# Mutating a nanobody against a Salipiger DUF1311 protein

The starting design was a nanobody (VHH) of 116 residues that had no reliable modelled position on its target, a DUF1311 domain-containing protein from Salipiger sp. IMCC34102. All structures and binding effects described here were inferred by computation, not observed in experiments.

Target sequence: MVTSAAAQEVACSDPQTQTDMNICAAEAAARADDLLNAEWRVTQSFAKARGLGEVLLEAQRAWLGFRDAQCAAEAARYDGGSLQPLVHANCIERLTLRRTDDLRQFREP

Starting design: QVQLQESGGGLVQAGGSLRLSCVASGRSISSDLMVWFRQAPGKERKFVAAILRSITQYAESVKGRFTISRDNAKNTVHLQMNSLKPEDTAVYYCHSMNFFLNEHYWGKGTQVTVSS

Predicted structure:
């Protein structure tokens, strides 16, 4: 899930409520996904030109499974409460930004 | 860098009370998600209570008996534990998480033992 009308009405530099923090974390995770998708398009093209397209796609699919499982595990430590979505979204953002950097490094000499 | 130090553990009889403290140093934890976890012998570490600004959350097994609070002036988080039961026996750990700095830290733990 990407968009929320409330996201543009929340000051995410200093969120004041749990609801605001959840919205801001979800927006940050969505922005991280957008950055990953943009980097993926470039790095996938780079890999295909070098005969590495299928190997990298396999790695990307495995990484997506890892991200989803890891973040579910981190969030589960919070006993199903209102903090679980915040922890989950933060984990998604963190791992996605790291993967974006790893993909960029894949195409560097 | 944050360092967390727990205190206030000890031996108490069932029905009694203890107050744990977790003092942070290195930076202010006023914007951190502060959490107490506990680990009984041979068991996995389990969530007890969390506080983020004014919002608190508790594990079902401790609701109504435990209260988490924060003293930002002293950079400290407390866990008031009332009506203690033998099953509350565990090492209690303080954990800090700052989502905006992407920083997570653990304390070394304090032992709580509740005798019947």
């Amino acid at each position: 899930m990407v968009t929320s009308a409330a996201a543009q009405e929340v000051a995410c530099s200093d969120p004041q409520t749990q609801t605001d923090m959840n919205i801001c974390a979800a927006e940050a995770a969505a922005r991280a996904d957008d950055l990953l998708n943009a980097e993926w398009r470039v790095t996938q093209s780079f890999a295909k030109a070098r005969g590495l397209g299928e190997v990298l796609l396999e790695a990307q699919r495995a990484w997506l499974g890892f991200r989803d499982a890891q973040c579910a595990a981190e969030a589960a430590r919070y006993d199903g409460g209102s903090l679980q979505p915040l922890v989950h979204a933060n984990c998604i953002e963190r791992l996605t930004l790291r993967r974006t950097d790893d993909l960029r490094q894949f195409r560097e000499p | 860098q944050v360092q967390l130090q727990e205190s206030g553990g000890g031996l108490v009889q069932a029905g009694g009370s203890l107050r744990l403290s977790c003092v942070a140093s290195g930076r202010s934890i006023s914007s951190d998600l502060m959490v107490w976890f506990r680990q009984a012998p041979g068991k996995e570490r389990k969530f007890v209570a969390a506080i983020l600004r004014s919002i608190t959350q508790y594990a079902e097994s401790v609701k109504g008996r435990f209260t988490i609070s924060r003293d930002n002036a002293k950079n400290t988080v407390h866990l008031q534990m009332n009506s203690l039961k033998p099953e509350d026996t565990a090492v209690y750990y303080c954990h800090s998480m700052n989502f905006f700095l992407n920083e997570h830290y653990w304390g070394k733990g304090t032992q709580v033992t509740v005798s019947s």

Residues are numbered sequentially along each chain, not by an antibody scheme. Mutations always refer to the binder, and each variant was built from and compared with the incumbent, the best design up to that point.

## A50E/I55V/A59L

With A50E/I55V/A59L, predicted binding went down. All three positions lay in CDR2, but neither the start nor the variant docked convincingly, so no contact could explain the decline.

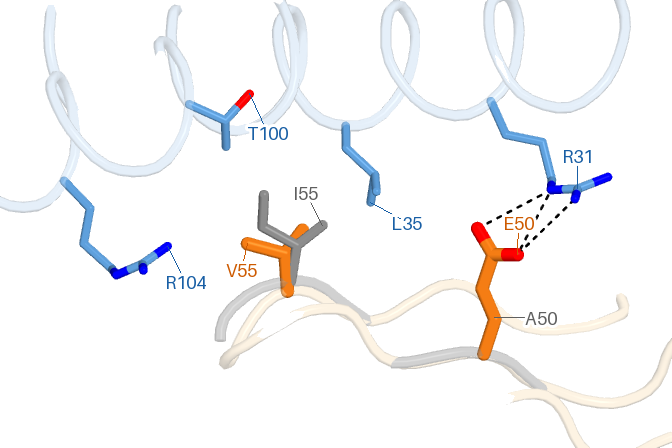
I55V and A50E near target R31, L35, T100 and R104, with the old binder laid onto the new pose (old side chains gray, new ones orange, target blue). These views use one predicted model apiece and draw its polar contacts as dashes; the text follows the consensus of the predictions, so the two can differ.

## R53Q/Q57Y/H104E

Modelled binding improved after R53Q/Q57Y/H104E, and a defined pose emerged. In CDR2, Q53 lay against target M21, and Y57 against target Q18, S82 and L83. In CDR3, E104 formed a salt bridge with target R77. A broad aromatic ring and a complementary charge were both plausible anchors, although their contributions could not be separated. The variant became the incumbent.

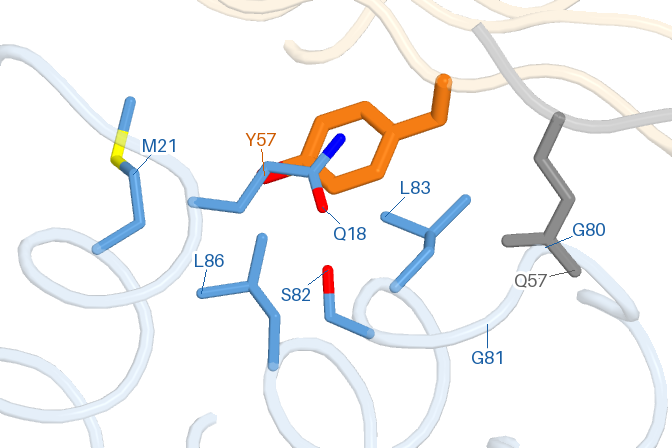
Q57Y among target Q18, M21, S82, L83 and L86.

## N102G

Predicted affinity after N102G stood about level with the incumbent's. The CDR3 asparagine had rested against target R94, whereas glycine only grazed R94 and R98. That side chain apparently contributed little, and the incumbent stayed.

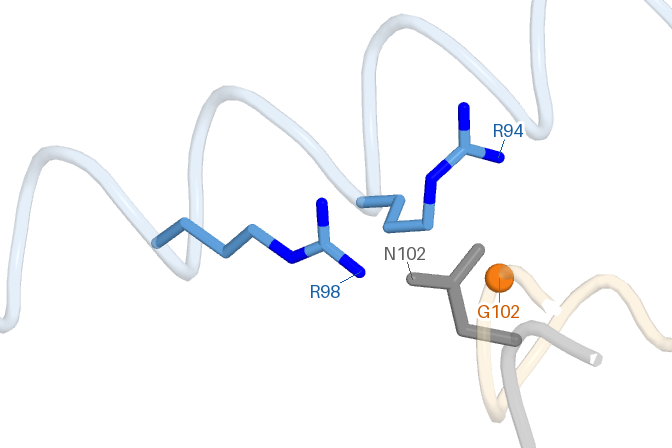
N102G beside target R94 and R98.

## L52Y

L52Y was computed to stabilize the complex. Leucine at this CDR2 position had contacted target M21, and tyrosine reached L86 as well. The larger ring probably covered more of this nonpolar patch. Y52 was carried forward.

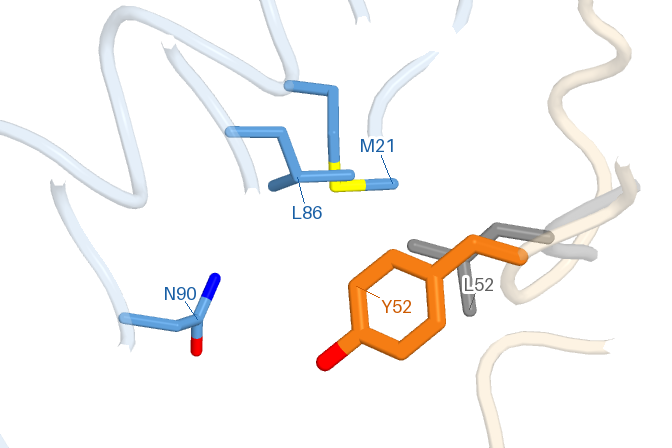
L52Y with target M21, L86 and N90.

## L101T

Predicted binding went up with L101T, which was also retained. Neither side chain at this CDR3 position made lasting contact with the target, so the contacts left the gain unexplained.

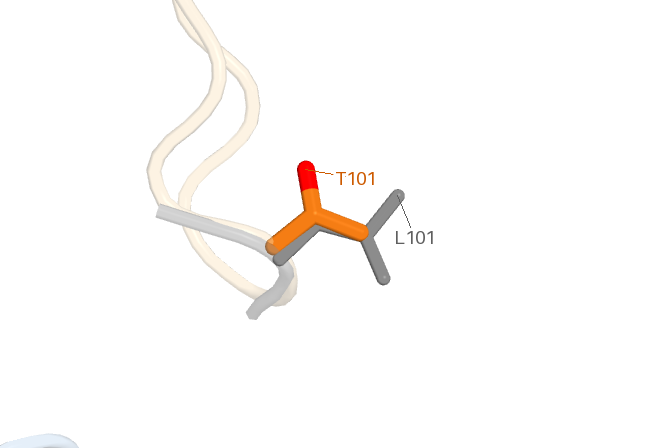
L101T, with no target residue near enough to draw.

## L33I/Y57S/N102L/E104M

After L33I/Y57S/N102L/E104M, modelled binding was greatly reduced and the pose became unreliable. In the incumbent, L33 of CDR1 had met target Y78 and L83, Y57 had covered Q18, S82 and L83, N102 had hydrogen-bonded to R94, and E104 had paired with R77. Removing the ring and the charge together may have been decisive, but no mutation was isolated. The variant was discarded.

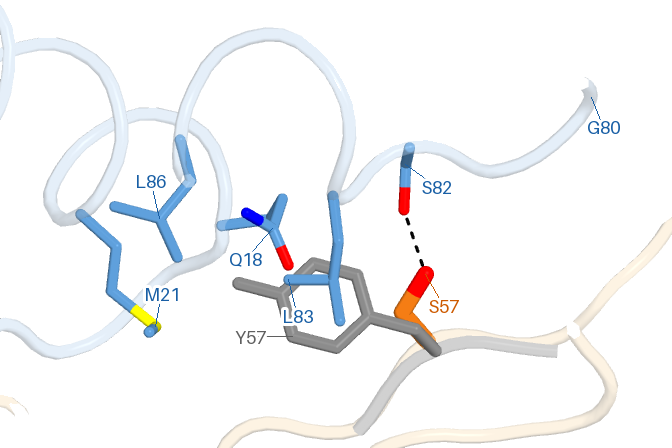
Y57S near target Q18, M21, S82, L83 and L86.

## Y52M/F100Y

The expected affinity of Y52M/F100Y fell below the incumbent's. M52 kept the contact with target M21 but lost L86, while in CDR3, Y100 gave up the faint contact F100 had made with target R94. Poorer coverage of the nonpolar patch was a plausible cause, and neither mutation was kept.

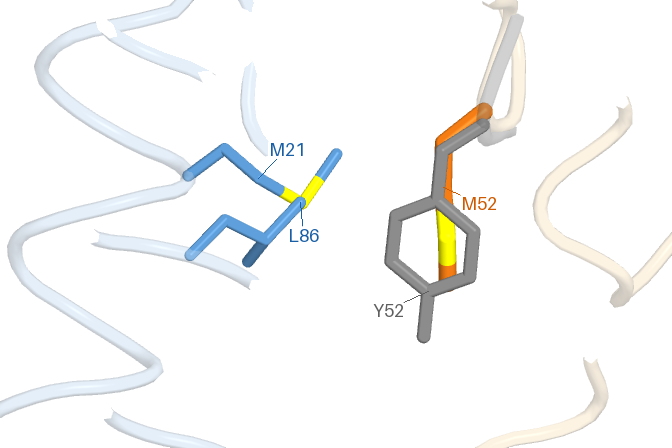
Y52M beside target M21 and L86.

## I55H

I55H strongly destabilized the predicted complex and was rejected. Isoleucine had fitted against target Q16, T17 and Q18. Histidine kept the first two, reached M21 and hydrogen-bonded to the P15 backbone, but lost Q18. Framework F37 also gained contact with target R77. The added contacts did not compensate, perhaps because this spot suited an aliphatic side chain better than a polar ring.

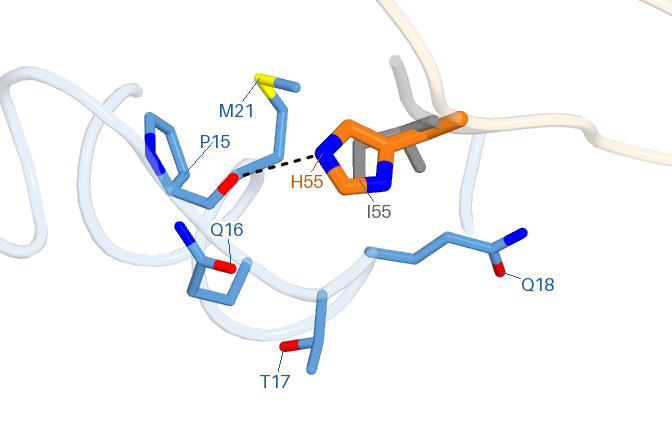
I55H against target P15, Q16, T17, Q18 and M21.

## S31G/Y52L/Q53R/Y57Q

With S31G/Y52L/Q53R/Y57Q, predicted binding dropped sharply, leaving no dependable pose. S31 in CDR1 had made no regular contact, but the other mutations reverted the CDR2 residues that had covered target Q18, M21, S82, L83 and L86. E104 remained, so its charge seemed insufficient to hold the binder in place without them. The incumbent was unchanged.

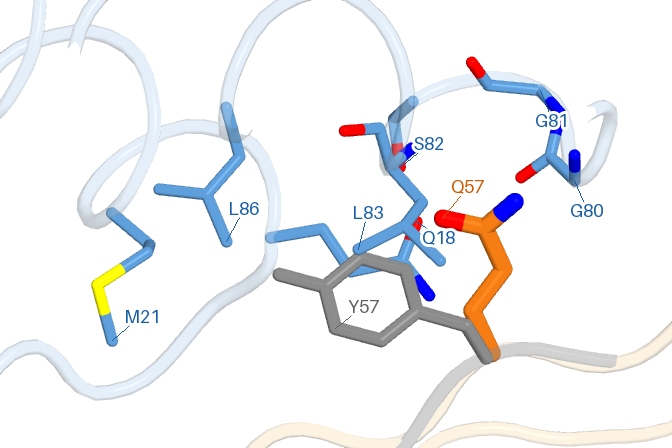
Y57Q near target Q18, M21, S82, L83 and L86, with the variant laid onto the earlier design's pose.

## T56P/F100R

Computed binding improved after T56P/F100R, and this pair was adopted. P56 preserved the backbone hydrogen bond from T56 to target Q18, and R100, like F100, only brushed target R94. Elsewhere, Y57 gained a hydrogen bond to target N22, while binder H95 lost one to target Y78. Proline restricts the backbone and may have steadied CDR2, though neither mutation was tested alone.

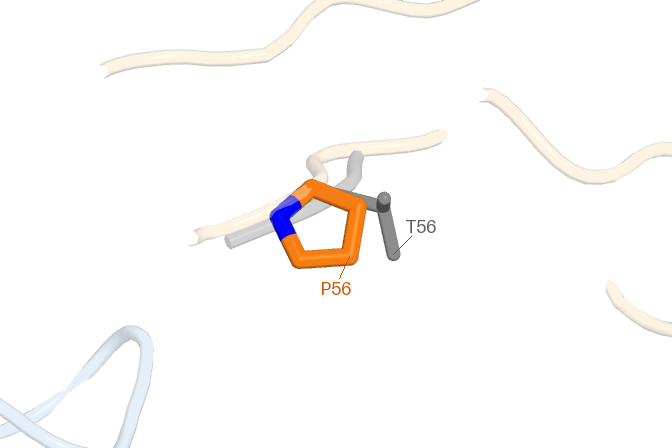
T56P, with no target residue within drawing range.

## S31G/I55V/M97L/N102G

Predicted affinity after S31G/I55V/M97L/N102G stood above the incumbent's. Position 31 remained clear of the target, and V55 matched isoleucine's contacts with target Q16, T17, Q18 and M21. In CDR3, slight contacts with target E74, Y78 and R94 narrowed to Y78 when M97 became leucine. G102 again only skimmed target R94 and R98, but neighbouring T101 gained a backbone hydrogen bond to R98, possibly through a small loop adjustment. All four were carried forward, with no single one earning the credit.

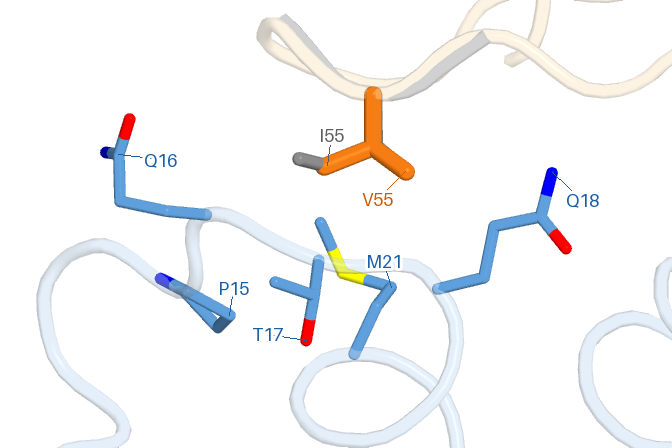
I55V with target P15, Q16, T17, Q18 and M21.

## A59G/F99L

A59G/F99L destabilized the modelled complex. G59 lost a marginal contact with target D79. In CDR3, L99 still met target L86, V87 and N90 but lacked the backbone hydrogen bond F99 had made to R94. Binder H95 regained its bond to target Y78, while Y57 lost its bond to N22. Phenylalanine may have seated the loop better, and both original residues stayed.

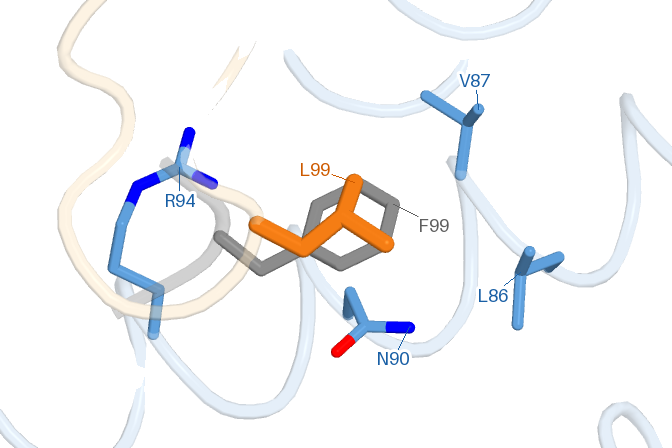
F99L against target L86, V87, N90 and R94.

## Y52L/R100Y

Predicted binding went down with Y52L/R100Y, which was set aside. L52 touched both target M21 and L86, as tyrosine had, and position 100 stayed at the fringe of target R94 and R98. The backbone hydrogen bond of F99 moved from target R94 to N90. These similar contacts explained little, although the result agreed with the earlier preference for Y52.

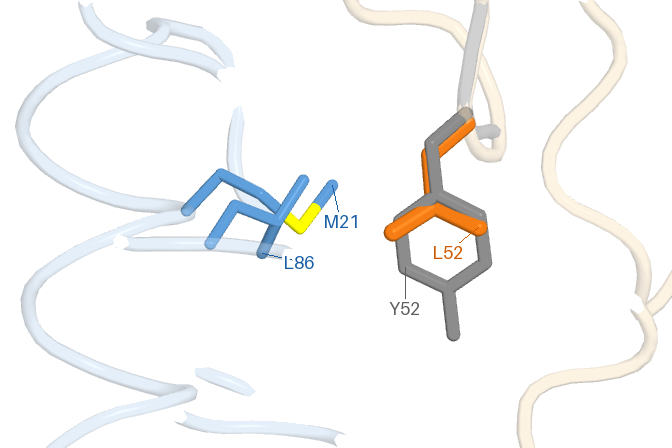
Y52L next to target M21 and L86.

## H95E

Modelled binding was essentially unchanged after H95E. Histidine at this CDR3 position had no persistent contact in the incumbent, whereas glutamate formed a salt bridge with target R77. Since E104 already paired with that arginine, a second acid may have added little. H95 remained.

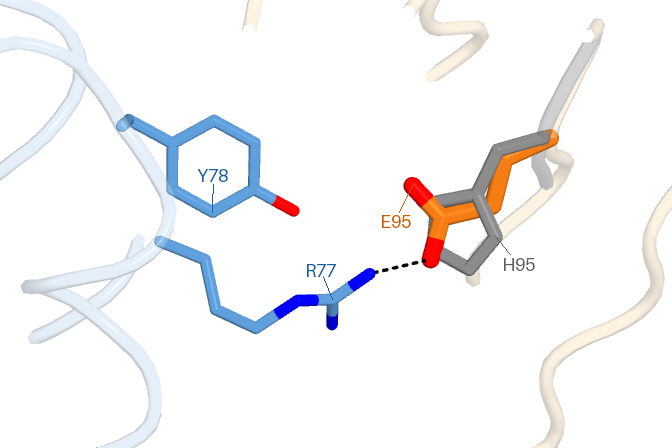
H95E near target R77 and Y78.

## S54L/V55T

The expected affinity of S54L/V55T lay below the incumbent's. In CDR2, L54 lost serine's light contacts with target P15 and Q16. T55 kept target Q18 and M21 but lost Q16 and T17, and Y57 no longer hydrogen-bonded to N22. Threonine resembles valine in shape, so its polarity may have mattered, though S54L could also have been responsible. Neither was kept.

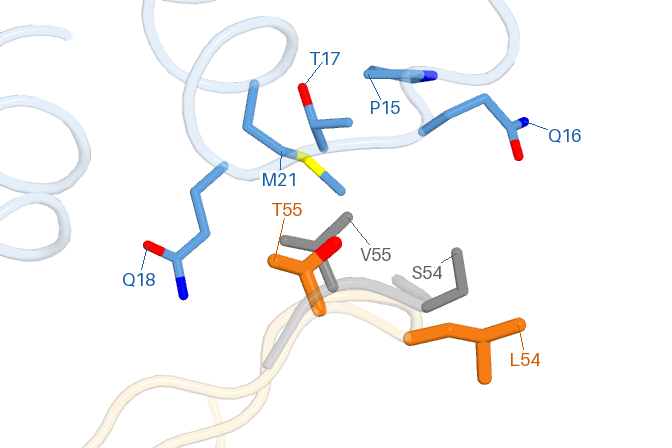
V55T and S54L beside target P15, Q16, T17, Q18 and M21.

## Y57M/F99T/R100Y

Y57M/F99T/R100Y was predicted to destabilize the complex severely. M57 contacted target Q18, M21 and L83 but lost S82, L86 and the bond to N22. T99 retained only target N90, and Y100 just grazed R94. Binder A50 gained target L83 and Q53 shifted from M21 to P15, while F47 lost Y78 and P56 lost its bond to Q18. Removing two aromatic rings had probably unseated the binder, and the incumbent stood.

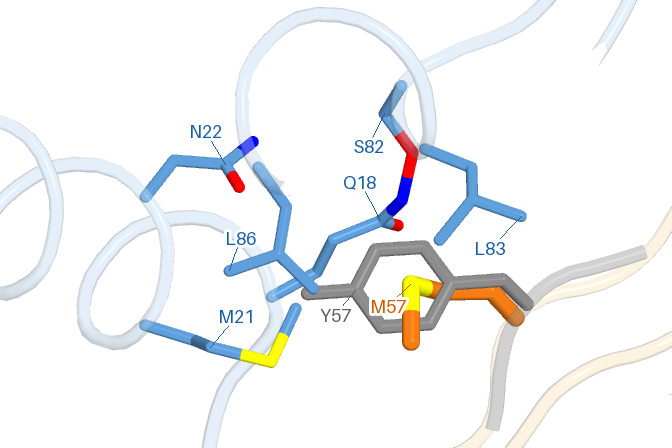
Y57M among target Q18, M21, N22, S82, L83 and L86.

## The final design

The best design overall was the incumbent established by S31G/I55V/M97L/N102G, which also carried L52Y, R53Q, T56P, Q57Y, F100R, L101T and H104E. Its predicted binding was far better than the start's, and its interface was modelled with confidence.

Final design: QVQLQESGGGLVQAGGSLRLSCVASGRSISGDLMVWFRQAPGKERKFVAAIYQSVPYYAESVKGRFTISRDNAKNTVHLQMNSLKPEDTAVYYCHSLNFRTGEEYWGKGTQVTVSS

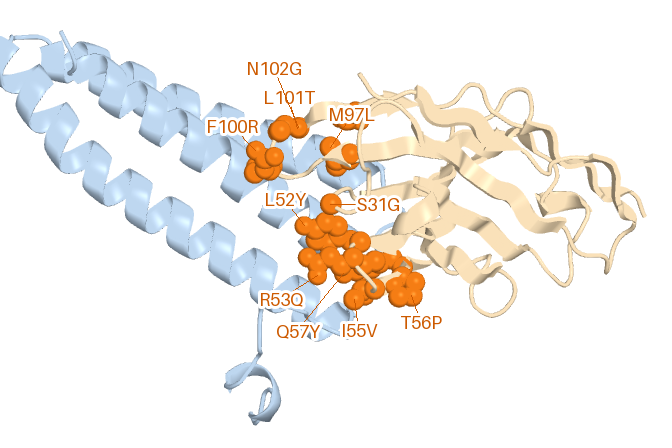
The final complex, with the target pale blue, the binder pale orange and side chains that differ from the start as orange spheres.

## What this target wants from a binder

The predictions favored aromatic coverage of the target's helical surface: Y52 over M21 and L86, Y57 over Q18, S82, L83 and L86 with a hydrogen bond to N22, and F99 over L86, V87 and N90. Only Y52 was supported by a single mutation. Binder L33, V35, F37 and F47 supplied further nonpolar contact around target Y78 and L83, and Q53 lay against M21.

Position 55 was best served by valine or isoleucine against target Q16 to Q18. The favored polar contacts were one salt bridge, from E104 to target R77, and backbone hydrogen bonds from P56, F99 and T101 to target Q18, R94 and R98, respectively.

The predictions argued against replacing the three aromatic residues with nonaromatic ones, and against histidine or perhaps threonine at 55. Tyrosine at 100 appeared only in poorer variants, though never alone, and a second acid aimed at target R77 brought no predicted gain.